Side-chain changes in a minibinder against Expansin-A21

The target was the expansin-like CBD domain of Expansin-A21 from Arabidopsis thaliana, a member of a protein family that loosens plant cell walls.

Target sequence: NILTILPYNVGGAGDIIAVSAKGSKTAWVVMSRYWGQNWTTNVNLTGQSVSLRVTTSDGITKDFTDVMPASWGFGQTFDG

Starting binder, 94 residues: GSSLFFFVVGMEVERGRYHVILARRKDRLHIFLYKDRGRKSVLVVEVDLERKRATILRRRGSKASKEQLEVIAEALRRAGYSEEIVEAVLERIR

The two are predicted to dock like this:
Amino acid sequence: NILTILPYNVGGAGDIIAVSAKGSKTAWVVMSRYWGQNWTTNVNLTGQSVSLRVTTSDGITKDFTDVMPASWGFGQTFDG
Amino acid sequence: GSSLFFFVVGMEVERGRYHVILARRKDRLHIFLYKDRGRKSVLVVEVDLERKRATILRRRGSKASKEQLEVIAEALRRAGYSEEIVEAVLERIR
């Protein structure tokens, strides 16, 4: 299954230049920019909580630990 | 500080060279319009669903083209938004 994430409302920190995801049962995986600000991976993360690591153009990297609970589904929005 | 939201994409509407993503959080709807798979949206609209009011957060260029109006209306209707919401958006960006 493919996971595509759209991060939005990035205040003051500049554009997003990298996103990585980590499932509860996986290592960190680098996501690919698909189109626009859509970041994708084909690593199967269904049923796992997901942490996101976001790097902005100012060079700052922030981790959002378990921002997506294991019950996450398509069409849902999670607060960072 | 900054607020960052993560939308898990489930549906996108594609028409011609345009892609629309609708990301809803509570009573706010964000409409993201992309052209030619560009890195930045050419239009971002925030809709206050309670007040039925649209605000342009980003616009690259002038008023919306016919094609932009059509793809956004299609996306809103497919997502089940009322004609009142559709018209509020179209009127704001026209």

The site lay along two target strands, Leu3 to Tyr8 and Gly75 to Asp79, and extended to a patch around target Trp35. The binder's first strand made backbone hydrogen bonds with both strands, while its other strands and loops covered target Tyr8 and Trp35. All structures and binding outcomes here were computed, not measured. Each mutant was made from the running best, initially the starting design, and compared with it. All changes were in the binder.

1. V8F/R25H altered Val8, which sat among target Ile5, Met68, Trp72, Phe74 and Phe78, and Arg25, which touched target Thr77 and formed a salt bridge with Asp79. The mutant was predicted to bind far worse, and no reliable complex emerged. Crowding of the valine's pocket or loss of the charge pair could have been responsible.

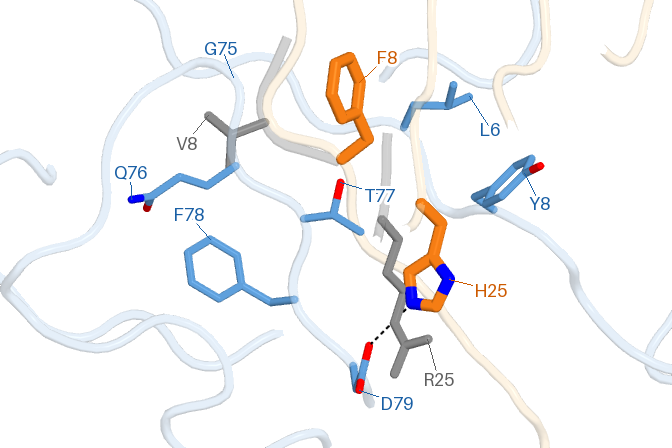
V8F/R25H near target Phe78 and Asp79, with old side chains in gray, new ones in orange and target residues in blue. Only one of the repeated predictions is pictured each time, with dashes for its possible hydrogen bonds; some don't hold up in repeat predictions, and the text doesn't count them.

2. E12Y replaced a loop glutamate that rested against target Trp35. Predicted binding was far worse. The binder could not be placed with confidence, leaving no contacts to explain the loss.

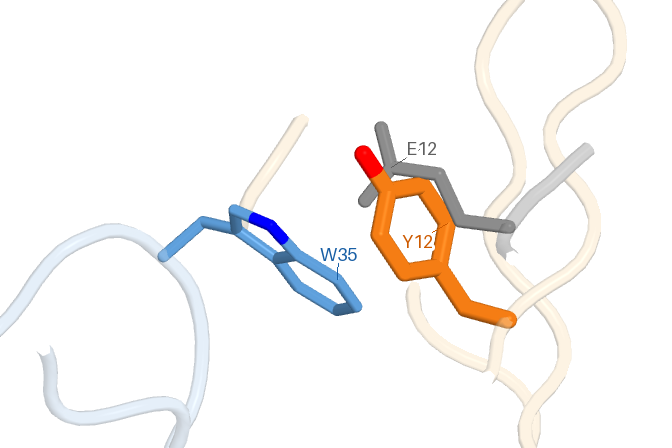
E12Y beside target Trp35.

3. F7E/V9F/R39K changed Phe7, which lay against target Leu6, Tyr8 and Gly75; Val9, against target Thr4; and Arg39, near target Arg33. This mutant was predicted to bind far worse, with no dependable placement. Putting a charge on a largely nonpolar surface may have been costly, but the three effects could not be separated.

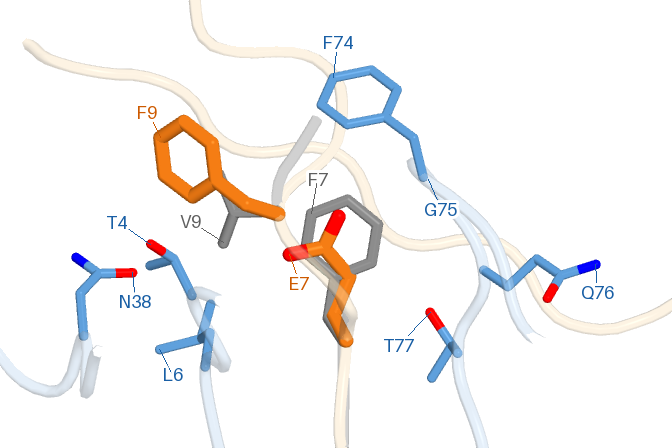
F7E and V9F with target Thr4, Leu6 and Gly75.

4. R39E reversed the charge of Arg39, which lay close to the similarly positive target Arg33. Binding was predicted to be far worse. Although opposite charges should attract, the binder's position became uncertain, and the result went unexplained.

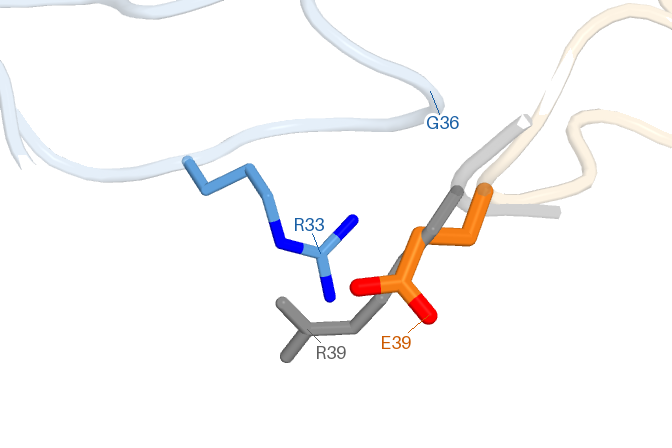
R39E near target Arg33 and Gly36.

5. L4W/F6Y/V9Q changed Leu4, which touched target Pro7, Tyr8 and Phe64; Phe6, in a hydrophobic pocket including target Leu52, Val54, Phe64 and Val67; and Val9, beside target Thr4. The mutant was predicted to bind about as well and was not kept. Trp4 exchanged target Phe64 for Asn9 and Ile16, Tyr6 retained the pocket except for Val67, and Gln9 stayed on target Thr4. All three kept their backbone hydrogen bonds, which may explain the tolerance.

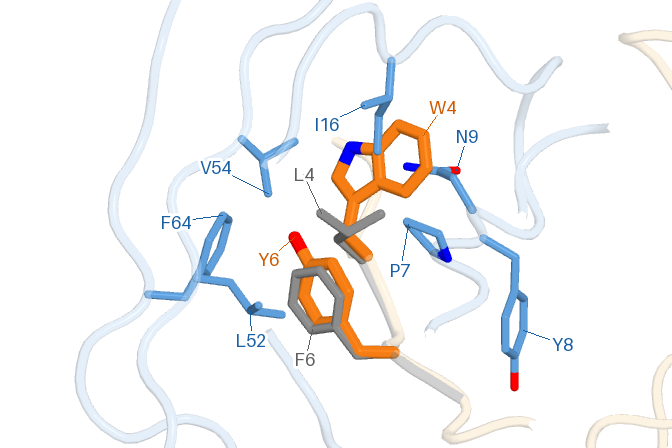
L4W and F6Y among target Pro7, Ile16, Leu52 and Phe64.

6. F5Y/H30R altered two residues touching target Tyr8, of which Phe5 also met target Asp79. Predicted to bind far better, this mutant became the running best. Both new residues kept those contacts and reached target Asn9, Tyr5 by packing and Arg30 by a hydrogen bond. Arginine plausibly suited the spot because its long chain can lie along a ring while its tip donates hydrogen bonds.

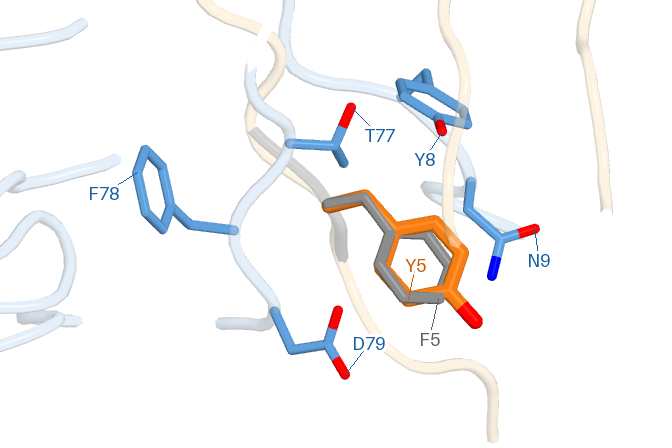
F5Y with target Tyr8, Asn9 and Asp79.

7. F32V/G38S changed Phe32, which covered target Leu6 and Tyr8, and Gly38, whose backbone bonded to target Gly36. The pair was predicted to bind far worse. Ser38 kept its bond, but Val32 only grazed target Leu6, and hydrogen bonds from Arg30 to target Asn9 and Arg37 to target Tyr34 disappeared. Lost aromatic packing was a likely cause, though replacing a flexible glycine may also have mattered.

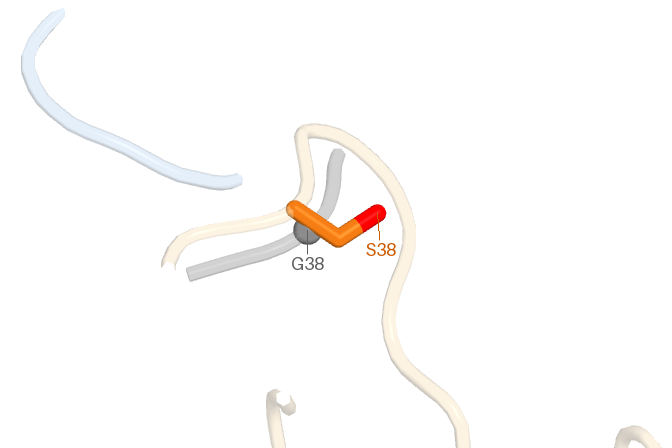
G38S, with no target residue near enough to be drawn.

8. F7H/R39E replaced Phe7, on target Leu6, Tyr8 and Gly75, and Arg39, beside target Arg33. The mutant was predicted to bind slightly better, and both changes were carried forward. His7 gave up packing against target Leu6 but hydrogen-bonded to Thr77 and the Gln76 backbone, while Glu39 formed a salt bridge with target Arg33. Either could have helped, although R39E alone had fared badly in the starting design, so any benefit from it probably depended on context.

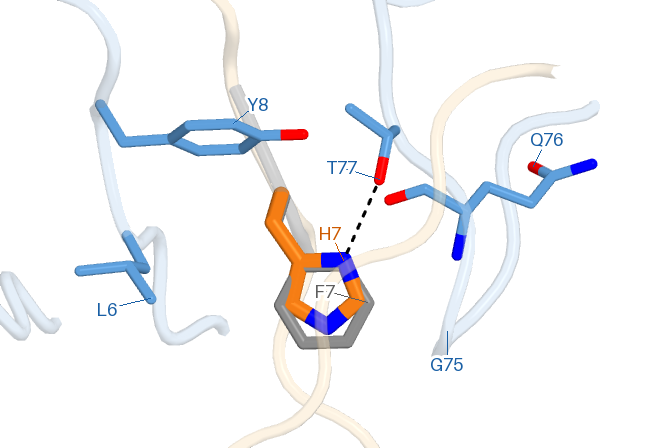
F7H with target Leu6, Gln76 and Thr77.

9. Y5F/R30L changed Tyr5, which touched target Tyr8, Asn9 and Asp79, and Arg30, which lay on target Tyr8 and bonded to Asn9. Predicted binding was worse. Phe5 traded target Asn9 for Val10, and Leu30 touched only target Tyr8. The hydrogen bonds to Asn9 from binder Arg30 and Ser3 were both lost, a plausible reason for the decline.

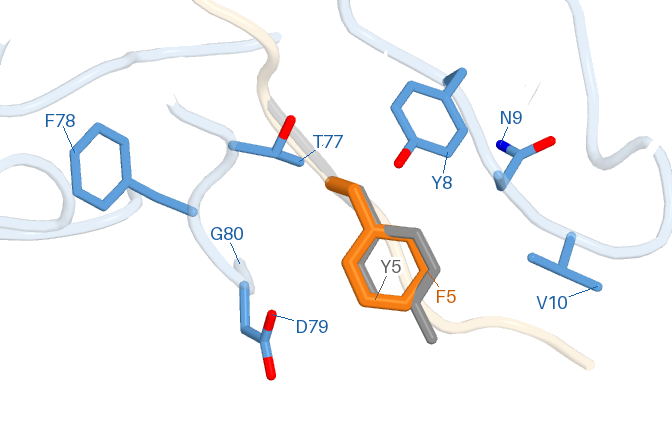
Y5F near target Tyr8, Asn9, Val10 and Asp79.

10. Y5F alone removed the hydroxyl from the ring touching target Tyr8, Asn9 and Asp79. Predicted binding was essentially unchanged, and Tyr5 stayed. Phe5 made the same contacts, suggesting that position 30 accounted for most of the gain in mutant 6 and the loss in mutant 9.

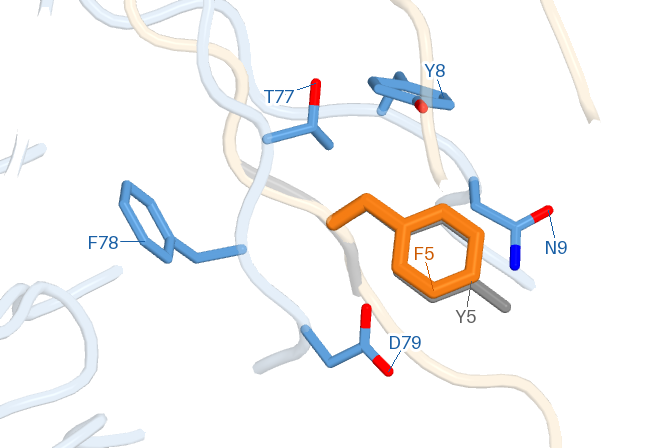
Y5F beside target Tyr8, Asn9 and Asp79.

11. Y5F/H7E combined the same hydroxyl removal with replacement of His7, which touched target Tyr8 and Gly75 and bonded to Gln76 and Thr77. This mutant was predicted to bind far worse. Glu7 held target Gly75 and Thr77 but lost Tyr8 and Gln76. Since Y5F alone was neutral, glutamate was the likely cause: a carboxylate cannot donate a hydrogen bond and is costly to shield from water.

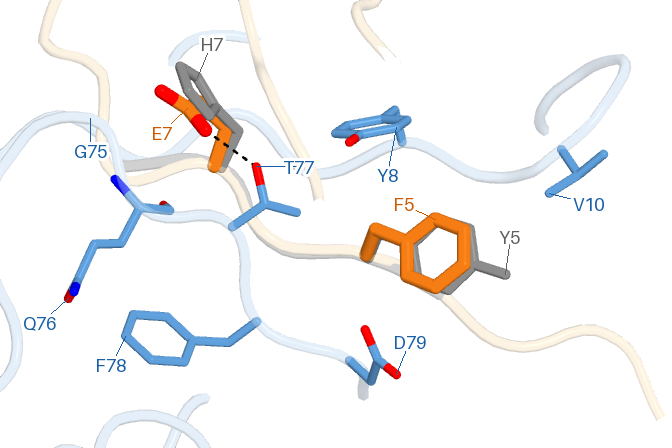
Y5F/H7E with target Tyr8, Gln76, Thr77 and Asp79.

12. R24F/R30F replaced Arg24, whose backbone bonded to target Thr77, and Arg30, the partner of target Tyr8 and Asn9. The prediction was for far worse binding. Phe24 preserved the backbone bond, whereas Phe30 touched target Tyr8 without bonding to Asn9, and binder Ile21 lost target Leu6 and Trp35. This fitted a role for arginine's polar tip at position 30, although R24F may have contributed.

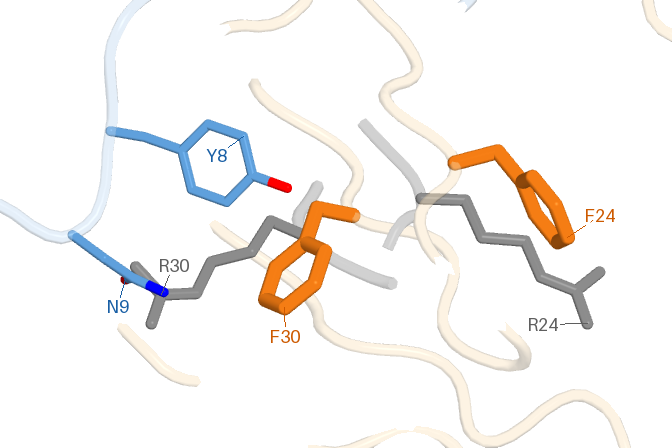
R24F/R30F with target Tyr8 and Asn9.

13. L4V/H19A/I85M changed Leu4, then touching target Pro7, Tyr8, Val10, Val54 and Phe64; His19, on target Trp35; and Ile85, a helix residue without lasting target contact. The mutant was predicted to bind slightly better and became the running best. Val4 retained target Val10 and Phe64, Ala19 still met target Trp35, and Met85 made no steady contact. These contacts did not explain the small gain.

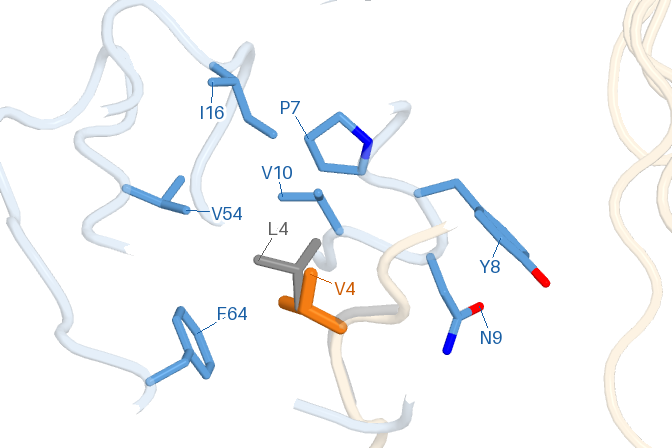
L4V among target Pro7, Val10, Val54 and Phe64.

14. H7K replaced the histidine bonded to target Gln76 and Thr77. It was predicted to bind far worse. Lys7 lay against target Leu6 and Gly75 and bonded to the Gly75 backbone, but made neither of histidine's side-chain bonds. A long, charged side chain apparently fitted less well than a compact ring.

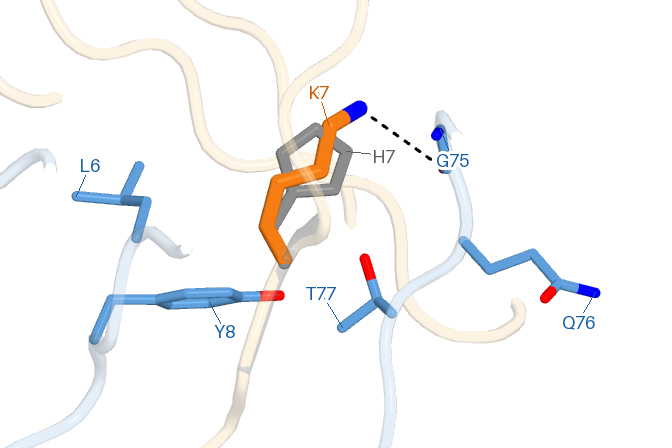
H7K with target Leu6, Gly75, Gln76 and Thr77.

15. Y5R/H7K/E39K changed Tyr5, on target Tyr8, Asn9 and Asp79; His7, bonded to target Gln76 and Thr77; and Glu39, paired with target Arg33. Binding was predicted to be far worse, with no trustworthy model of the complex. H7K alone had caused a large loss, so the effects of the other two positive charges remained unknown.

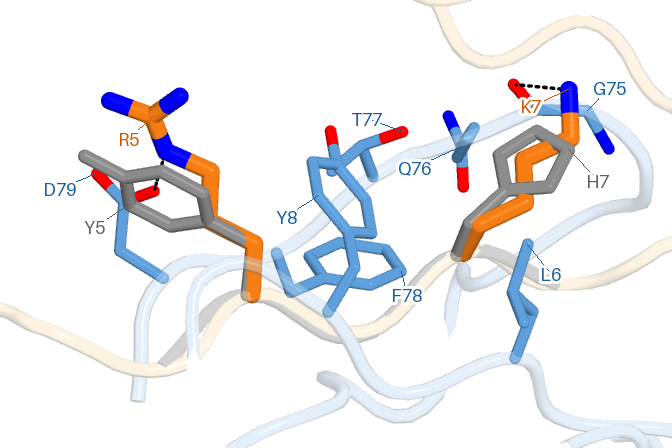
Y5R and H7K near target Tyr8, Thr77 and Asp79.

16. H7Q/V9D altered His7, the partner of target Gln76 and Thr77, and Val9, which rested on target Thr4. The mutant was predicted to bind worse. Gln7 kept both hydrogen bonds and added one to target Gly75, while the Asp9 side chain met target Phe74 instead of Thr4. Loss of the rigid ring, or aspartate's poor fit to a strand, may have outweighed the extra bond.

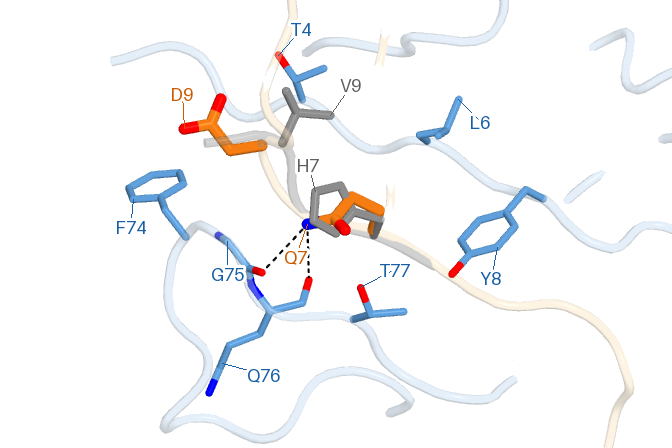
H7Q/V9D with target Thr4, Phe74, Gln76 and Thr77.

17. I21F enlarged a strand residue that touched target Leu6 and Trp35. This mutant was predicted to bind better and was kept. Phe21 left target Leu6 and met Tyr34, Trp35 and Asn38, while binder Glu12 shifted from target Trp35 to a hydrogen bond with target Tyr34. The broad ring probably covered this aromatic patch more fully.

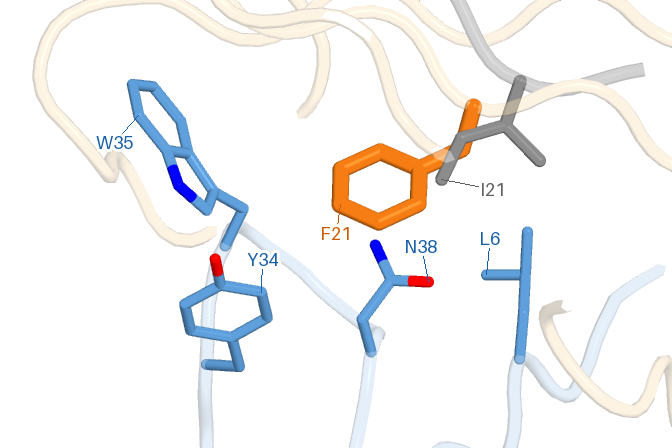
I21F among target Leu6, Tyr34, Trp35 and Asn38.

The best design overall was mutant 17, which carried L4V/F5Y/F7H/H19A/I21F/H30R/R39E/I85M. It was predicted to bind far better than the starting design, with a confidently modelled interface.

Final sequence: GSSVYFHVVGMEVERGRYAVFLARRKDRLRIFLYKDRGEKSVLVVEVDLERKRATILRRRGSKASKEQLEVIAEALRRAGYSEEMVEAVLERIR

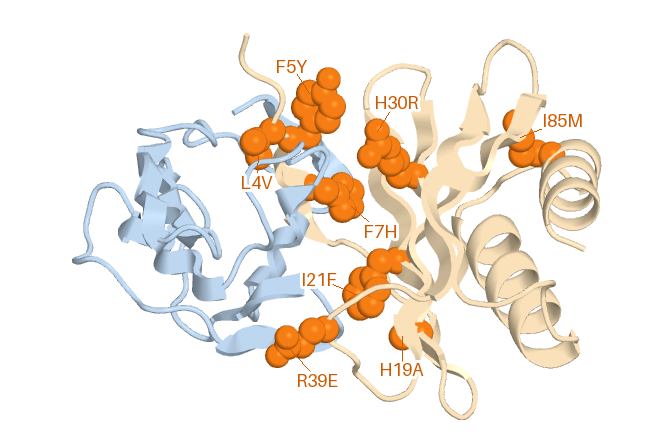
The final complex, with the target in pale blue, the binder in pale orange and side chains that differ from the start as orange spheres.

The predictions favored a binder whose residues 4 to 9 made backbone bonds along both target strands, with hydrophobic Phe6 and Val8 filling the adjacent pockets. Around target Tyr8 and Asn9, they favored Phe or Tyr at binder position 5, arginine at 30 and a retained ring at 32. Histidine suited position 7, facing target Gln76 and Thr77, and phenylalanine suited position 21, against target Trp35. Salt bridges from binder Arg25, Glu39 and Lys40 to target Asp79, Arg33 and Asp15 completed the interface, although Glu39 was accepted only alongside other changes.

The predictions argued against Lys or Glu at binder position 7, Tyr at 12 and nonpolar residues at 30. They also disfavored a bulky residue at 8, Asp at 9 and a small residue at 32, though each of these was tested only in combination.